Substitutions in an antibody Fv against an immunity protein 45 domain

The antibody covered a surface made mostly of loops on its target, an immunity protein 45 domain-containing protein from Oscillospiraceae. Three stretches of the target chain formed this patch, mixing tyrosines with acidic, basic and small residues.

Target sequence: MKLTDCPKPHLYRGTVLRFIGTYPFDKEYVDFMICEYHSAKEDRCPLALYCVSGYHAGYLEYVFPKEAQAEDAVAISTEWLKESWQTKVYDGCTANKVTVIG

Starting heavy and light variable domains: VH: QVQLVQSGAEVKKPGASVKVSCKASGYTDDKDLDNWMRQAPGQGLEWMGWIRLGNGLTKYADKFQGRVTFTLDTSISTAYMELSRLRSDDTAVYYCARFDEEIQTFLYWGQGTLVTVSS VL: DVVMTQSPLSLPVTLGQPASISCRSSQSLEDGNGDNRLHWYLQKPGQSPQLLIYKASNRLSGVPDRFSGSGSGTDFTLKISRVEAEDVGVYYCMQLLTAPATFGQGTKLEIK

Co-folded model of the target and the binder:
């Protein structure tokens, strides 16, 4: 389902977000997975996006800021992600073109 | 603001290698890419590839795969491009450029490094 | 690879007159955000390329307002409303929707 249609208030580790990539990615499906991320810096969200598709698989793409974390959960707020996808996460497509894959 | 300063011109013989440096002031964002282009005399621009500053991931244009290597020395904010097994048609000005995520293109360019390959 | 085709390749212009450069891509440059990943550069004699217009129509801060970009999909245009002597050089369109980055052949603008 599209990110904008996702009814879940929280997105947990293992959630995959699929979209059509732009430079530096090739123009094809790109998959970012929500993963645990342990930074040496404190006061960070313990979650990040890793690419899990294609040539870029295995690489860290985005470290979530603290405000992206859902209240009282180790999860990303779906509402934050809908609002912030284009402006903070990936400036290659709107959130309604991102597919949530469980 | 980013300023990119490249190493000086080089003259090489066929079969040798060249390593061009690109030193950045203000080199701080792990998501930034250093990109490499070249321009043969009187010709247009040709993309060679990129290196991601935060993780060292590289992508090379197919034409250069196996001959080019990009590396980083983050302690001195410097990227390197090494091209091996040089041929006379590798004579060109080599540019580094910074991909800017906000405008989604190459915003800052180095001054260029002329590499001349002749016997 | 996306092929970029510029016309004209040579553009002699009288000072103070308008100039127009066309760029065509072999496939749409529109991304999933509706932006066109087409950019215009000027390379003045002896210099590195410098960015003028990004994402088809956005003028970089500090670029004179006589420069404008337009177009979408596969057809793009750079216009100079009144050519000045400092505008001499080679103009390149470049797509950066996908790797490899690809450039047009260049348009050499000269004062006649």
């Amino acid at each position: 389902m599209k990110l904008t249609d996702c009814p879940k208030p929280h997105l947990y580790r293992g959630t995959v977000l699929r979209f059509i990539g732009t430079y530096p990615f090739d123009k094809e499906y790109v998959d970012f997975m929500i993963c645990e991320y342990h930074s040496a810096k404190e006061d960070r969200c313990p979650l990040a996006l890793y690419c899990v598709s294609g040539y870029h698989a295995g690489y860290l793409e985005y470290v979530f800021p603290k405000e992206a974390q859902a209240e009282d959960a180790v999860a990303i707020s779906t509402e934050w992600l809908k609002e912030s996808w284009q402006t903070k996460v990936y400036d290659g497509c709107t959130a309604n073109k991102v597919t949530v894959i469980g | 603001q980013v300023q990119l300063v490249q190493s000086g011109a080089e003259v090489k013989k066929p079969g040798a290698s060249v390593k061009v440096s690109c030193k950045a002031s203000g080199y701080t964002d792990d998501k930034d890419l250093d990109n490499w282009m070249r321009q043969a005399p009187g010709q247009g621009l040709e993309w060679m590839g990129w290196i991601r500053l935060g993780n060292g991931l590289t992508k090379y244009a197919d034409k250069f795969q196996g001959r080019v290597t990009f590396t980083l020395d983050t302690s001195i904010s410097t990227a390197y491009m090494e091209l091996s097994r040089l041929r006379s048609d590798d004579t060109a000005v080599y540019y580094c450029a910074r991909f800017d995520e906000e405008i989604q293109t190459f915003l800052y360019w180095g001054q260029g490094t002329l590499v001349t390959v002749s016997s | 690879d996306v092929v970029m085709t510029q016309s004209p390749l040579s553009l002699p212009v009288t000072l103070g007159q308008p100039a127009s450069i066309s760029c065509r891509s072999s496939q749409s440059l529109e991304d999933g955000n509706g932006d066109n990943r087409l950019h215009w550069y000027l390379q003045k004699p002896g210099q590195s390329p410098q960015l003028l217009i990004y994402k088809a129509s956005n003028r970089l801060s500090g670029v004179p307002d006589r420069f404008s970009g337009s177009g979408s999909g596969t057809d793009f245009t750079l216009k100079i409303s009144r050519v000045e002597a400092e505008d001499v050089g080679v103009y390149y369109c470049m797509q950066l929707l996908t790797a490899p980055a690809t450039f047009g052949q260049g348009t050499k603008l000269e004062i006649k």

All structures and binding effects came from computation, not experiment. Numbering runs sequentially along each chain, with antibody residues marked heavy or light. Each step modified the reference, the best design so far, and was compared with it.

1. Light Leu96Phe enlarged a CDR-L3 leucine that rested against target Tyr23. The variant badly underperformed the starting design in silico and was dropped. It could not be placed reliably on the target, so its contacts were unknown; the ring may have been too bulky for that spot.

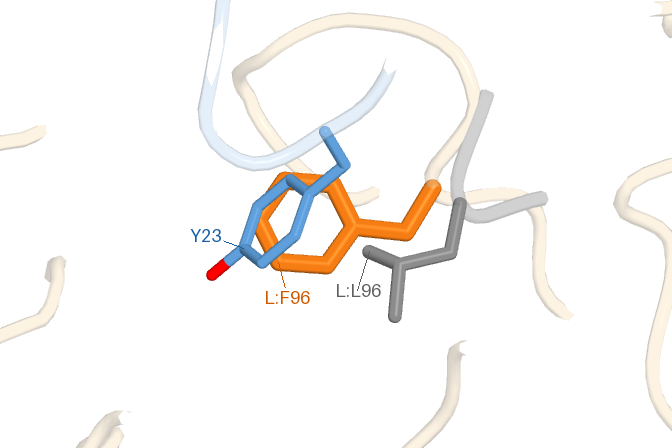
Light Leu96Phe, overlaid on the reference pose near target Tyr23, with the old side chain gray, the new one orange and the target blue. These views use one predicted model apiece and draw its polar contacts as dashes; a bond that most other predictions lack is treated as absent in the text.

2. Heavy Asn55Met replaced a CDR-H2 asparagine lying against target Tyr59. It was predicted to boost binding greatly and became the reference. Methionine contacted target Gly58 as well as Tyr59, and the backbones of heavy Arg52, Leu53 and Met55 gained hydrogen bonds to that tyrosine. A flexible, nonpolar side chain probably helped the loop settle around the ring.

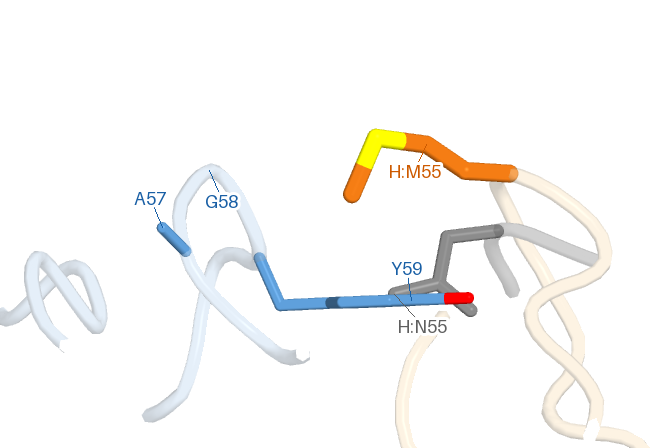
Heavy Asn55Met beside target Ala57, Gly58 and Tyr59, with the old binder overlaid on the new pose.

3. Heavy Trp50Asn, Arg52Leu, Thr58Phe and Lys59Tyr changed CDR-H2 together. On the target, the tryptophan had touched Tyr23, Pro24, Tyr55 and His56; the arginine His56, Tyr59 and Glu61; the threonine Tyr55; and the lysine Asp26. The set was predicted to diminish binding sharply and was discarded. No dependable complex emerged. Removing a broad aromatic surface and the charged partners of target acids was a plausible cause, though no single substitution could be blamed.

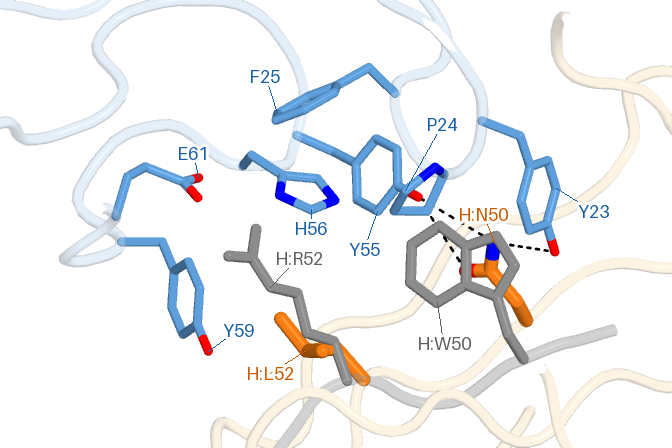
Heavy Trp50Asn and Arg52Leu with target Tyr23, Pro24, Phe25, Tyr55, His56, Tyr59 and Glu61.

4. Heavy Leu33Trp (CDR-H1) and Phe99Leu (CDR-H3) came with light Leu96Asp and Thr98Tyr (CDR-L3). The first three original residues contacted target Tyr23, heavy Leu33 also met target Pro24, and the threonine grazed target Tyr23 and Lys27. This combination underperformed severely in silico and was rejected. Its placement was uncertain, but reshaping the nonpolar pocket around target Tyr23 while adding a charge may have disrupted it.

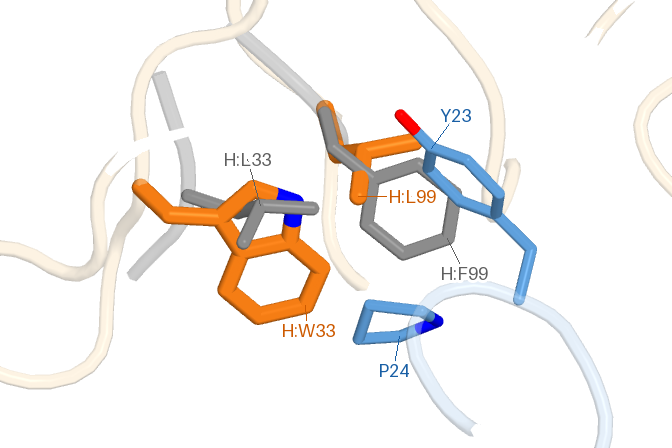
Heavy Leu33Trp and Phe99Leu, overlaid on the reference pose near target Tyr23 and Pro24.

5. Light Ala99Ser added a hydroxyl to a CDR-L3 residue touching target Tyr23. The variant outperformed the reference in silico and replaced it. Serine hydrogen-bonded to target Asp26 through both side chain and backbone, while neighboring light Thr98 gained contacts with target Asp26 and Lys27. A small donor apparently suited the nearby carboxylate.

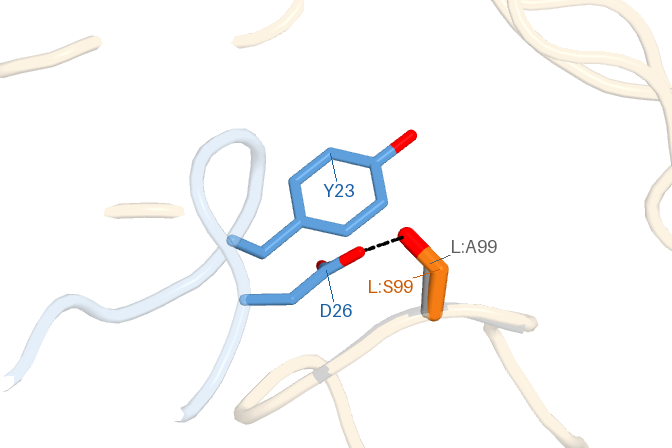
Light Ala99Ser with target Tyr23 and Asp26.

6. Light Asn33Tyr altered a CDR-L1 residue that touched target Gln86, Gly92 and Cys93 and hydrogen-bonded to target Asp91 and the Cys93 and Thr94 backbone. Predicted binding diminished, so asparagine stayed. Tyrosine reached target Ile20, Thr22, Cys93 and Lys97, but light Gly32 lost its backbone bonds to target Gly92 and Thr94. The compact amide probably held the two loops together better.

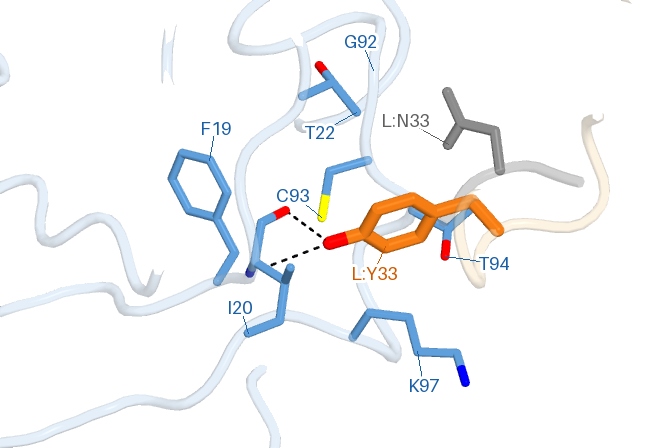
Light Asn33Tyr among target Phe19, Ile20, Thr22, Gly92, Cys93, Thr94 and Lys97.

7. Light Ser99Arg put a positive charge where serine had hydrogen-bonded to target Asp26. It underperformed in silico and was not kept. Arginine touched target Tyr23 and formed a salt bridge with Asp26, but heavy Lys59 lost its own bridge to that aspartate. The new ion pair seemed merely to displace an existing one.

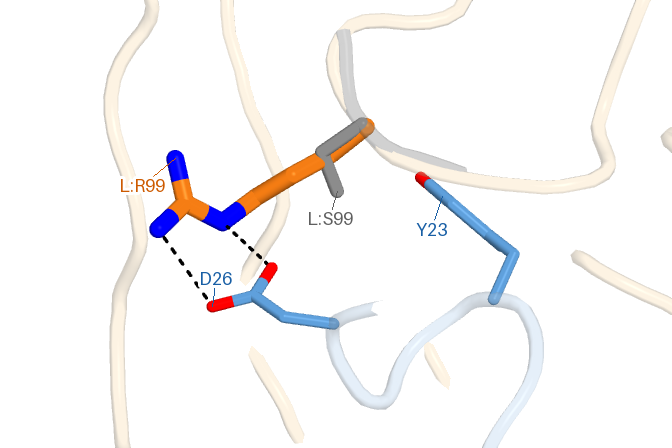
Light Ser99Arg with target Tyr23 and Asp26.

8. Heavy Arg52Gln neutralized the CDR-H2 residue that paired with target Glu61 and hydrogen-bonded to target His56 and Tyr59. The substitution was predicted to diminish binding greatly, and arginine was retained. Glutamine bonded to the backbone of target Tyr55 instead, while heavy Trp50 lost contact with target Tyr55 and His56. Arginine's charge and reach likely secured this part of the interface.

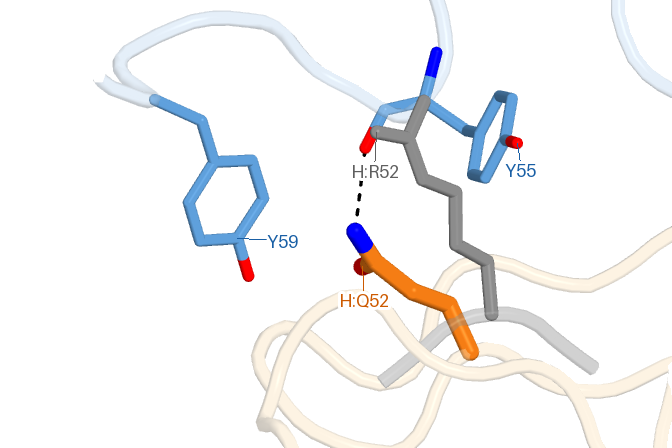
Heavy Arg52Gln near target Tyr55 and Tyr59, with the old binder overlaid on the new pose.

9. Heavy Glu102Lys and Gln104Ser (CDR-H3) accompanied light Asn36Ser (CDR-L1) and Thr98Tyr (CDR-L3). Both heavy residues had brushed target Asp91, the glutamine also skimming target Thr22 and Tyr23. The asparagine had no persistent contact, and the threonine met target Asp26 and Lys27. Together the substitutions outperformed the reference in silico, and all were carried forward. Heavy Ser104 hydrogen-bonded to target Asp91, and light Tyr98 lay across target Thr22, Asp26 and Lys27. Heavy Lys102 remained marginal and light Ser36 unengaged. Either the new contacts or reduced repulsion near target Asp91 could have helped, but no substitution was tested alone.

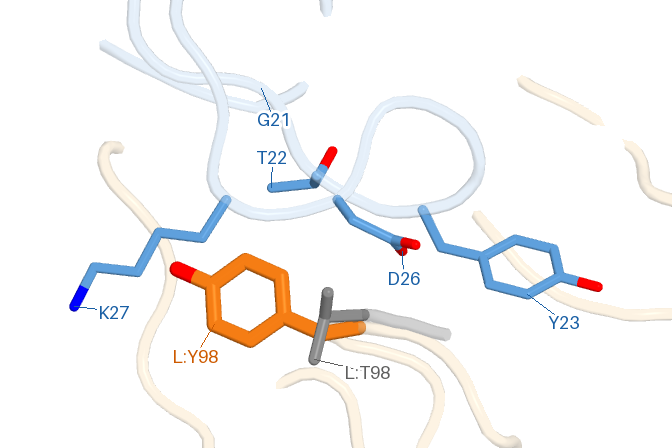
Light Thr98Tyr with target Gly21, Thr22, Tyr23, Asp26 and Lys27.

10. Heavy Leu33Trp, now by itself, enlarged the CDR-H1 residue against target Tyr23 and Pro24. It underperformed by a wide margin in silico and was set aside. Tryptophan touched target Pro24 and His56 but not Tyr23, and heavy Arg52 and Met55 each lost a contact. The large ring probably disturbed the neighboring loop's fit.

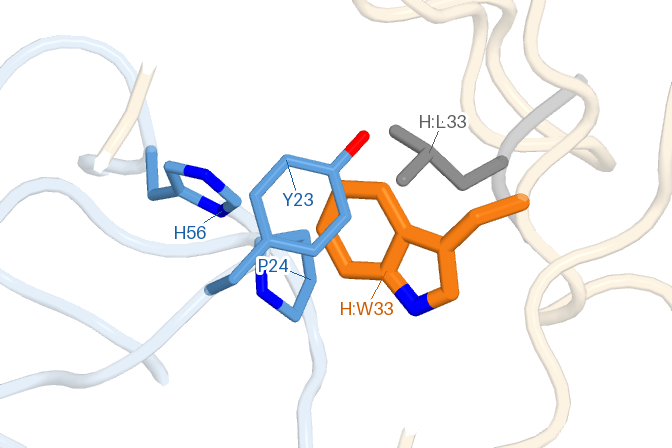
Heavy Leu33Trp with target Tyr23, Pro24 and His56.

11. Light Leu97Phe changed a CDR-L3 leucine that leaned on target Thr22 and shared a backbone hydrogen bond with target Tyr23. Predicted binding diminished steeply, leaving the reference unchanged. Phenylalanine kept both contacts, but the antibody shifted, separating heavy Leu33 from target Tyr23 and heavy Trp50 from target His56. Accommodating the ring may have cost contacts elsewhere.

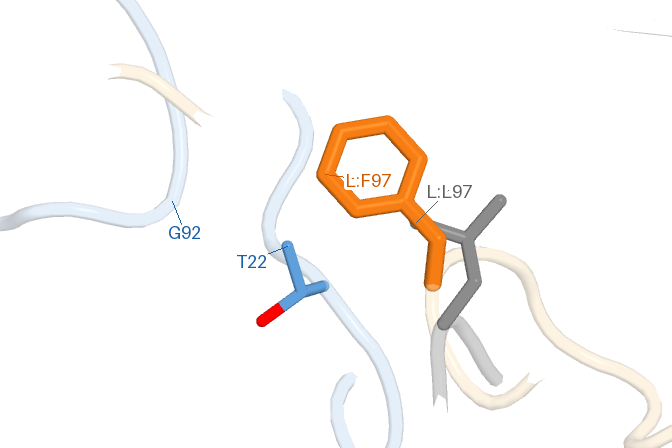
Light Leu97Phe with target Thr22 and Gly92.

12. Light Leu97Tyr exchanged the same leucine, beside target Thr22 and Tyr23, for a hydroxyl-bearing ring. The variant greatly underperformed in silico and was dropped. No trustworthy binding arrangement was found, although the result was consistent with limited room for an aromatic side chain.

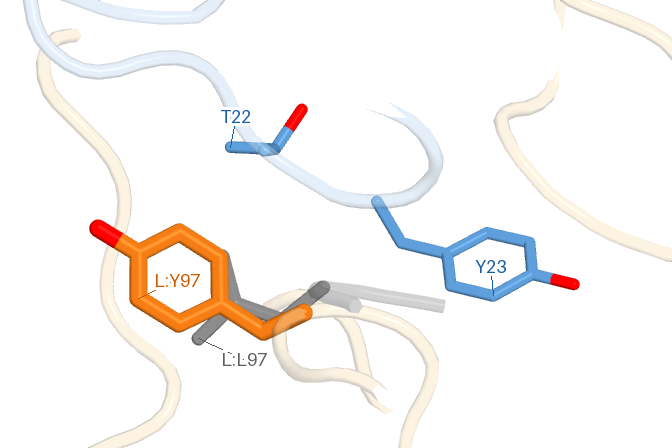
Light Leu97Tyr with target Thr22 and Tyr23.

13. Light Ser99Tyr replaced the serine that bonded to target Asp26 and by now also touched target Tyr23. This was predicted to diminish binding, so serine remained. Tyrosine contacted target Tyr23, Pro24 and Asp26 and bonded to the Pro24 backbone, but the hydrogen bonds to Asp26 vanished, as did those from light Gly32 to target Gly92 and Thr94. As with arginine, a larger residue seemed to gain local contacts at the expense of others.

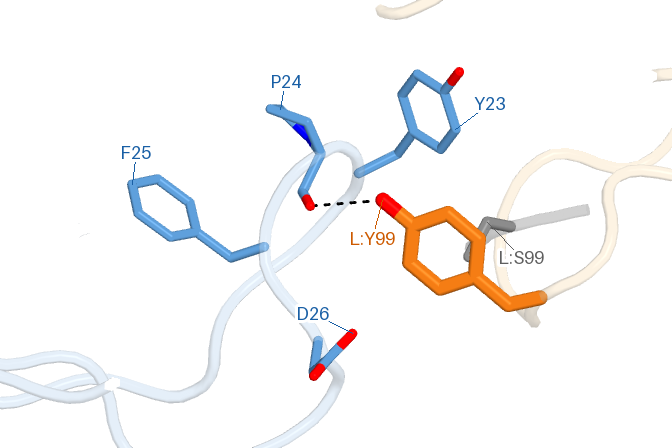
Light Ser99Tyr with target Tyr23, Pro24, Phe25 and Asp26.

14. Light Leu97Thr put a smaller, polar residue in place of the leucine contacting target Thr22 and Tyr23. In silico it underperformed markedly, and leucine was kept. The backbone bond survived, but contact with target Thr22 disappeared, along with the bond from heavy Ser104 to target Asp91. Taken with the aromatic variants, this suggested a need for leucine's intermediate size and nonpolar shape.

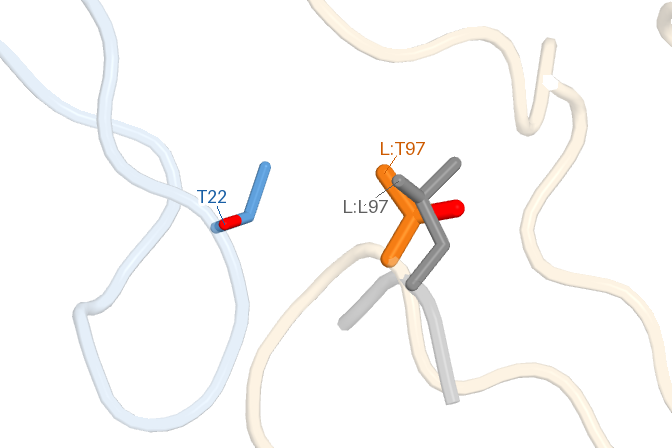
Light Leu97Thr with target Thr22.

15. Heavy Leu57Tyr introduced a ring where a CDR-H2 leucine nestled among target Tyr55, His56 and Tyr59. The substitution was predicted to diminish binding strongly and was rejected. Tyrosine still met both target tyrosines but lost His56, and heavy Trp50 and Thr58 lost contacts with target Tyr55. The branched leucine probably fitted this aromatic cluster more closely.

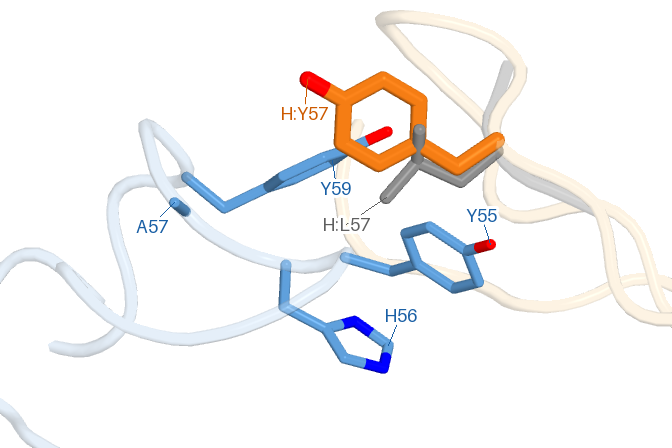
Heavy Leu57Tyr with target Tyr55, His56, Ala57 and Tyr59.

The best design was the reference from step 9, which far outperformed the starting antibody in silico and had a confidently modelled interface. It carried heavy Asn55Met, Glu102Lys and Gln104Ser, with light Asn36Ser, Thr98Tyr and Ala99Ser.

Final sequences: VH: QVQLVQSGAEVKKPGASVKVSCKASGYTDDKDLDNWMRQAPGQGLEWMGWIRLGMGLTKYADKFQGRVTFTLDTSISTAYMELSRLRSDDTAVYYCARFDEKISTFLYWGQGTLVTVSS VL: DVVMTQSPLSLPVTLGQPASISCRSSQSLEDGNGDSRLHWYLQKPGQSPQLLIYKASNRLSGVPDRFSGSGSGTDFTLKISRVEAEDVGVYYCMQLLYSPATFGQGTKLEIK

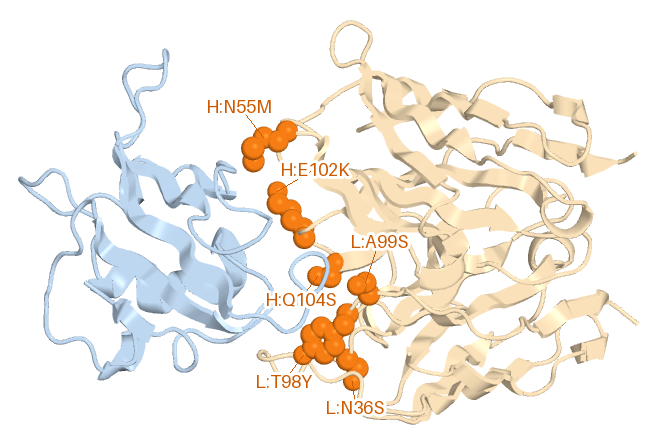
The final complex, with the target pale blue, the antibody pale orange and the substituted side chains as orange spheres.

The predictions favored a snug pocket around target Tyr23, lined by heavy Leu33, Trp47, Trp50, Phe99 and Phe106 and light Leu96, with hydrogen bonds from heavy Asn35, heavy Trp47 and the light Leu97 backbone. Along target Tyr55 to Glu61, they favored flexible, nonpolar methionine at heavy 55, leucine at heavy 57 and positively charged arginine at heavy 52. Target Asp26 was best served by a small hydrogen-bond donor at light 99 alongside heavy Lys59, and the target loop from Asp91 to Thr94 by compact light Gly32 and Asn33. Light Tyr98 and heavy Ser104 were supported only as part of a group.

The changes to avoid, by these predictions, were aromatic replacements for the leucines at heavy 33 and 57 and light 96 and 97, a small polar residue at light 97, bulky residues at light 33 or 99, and loss of the arginine at heavy 52.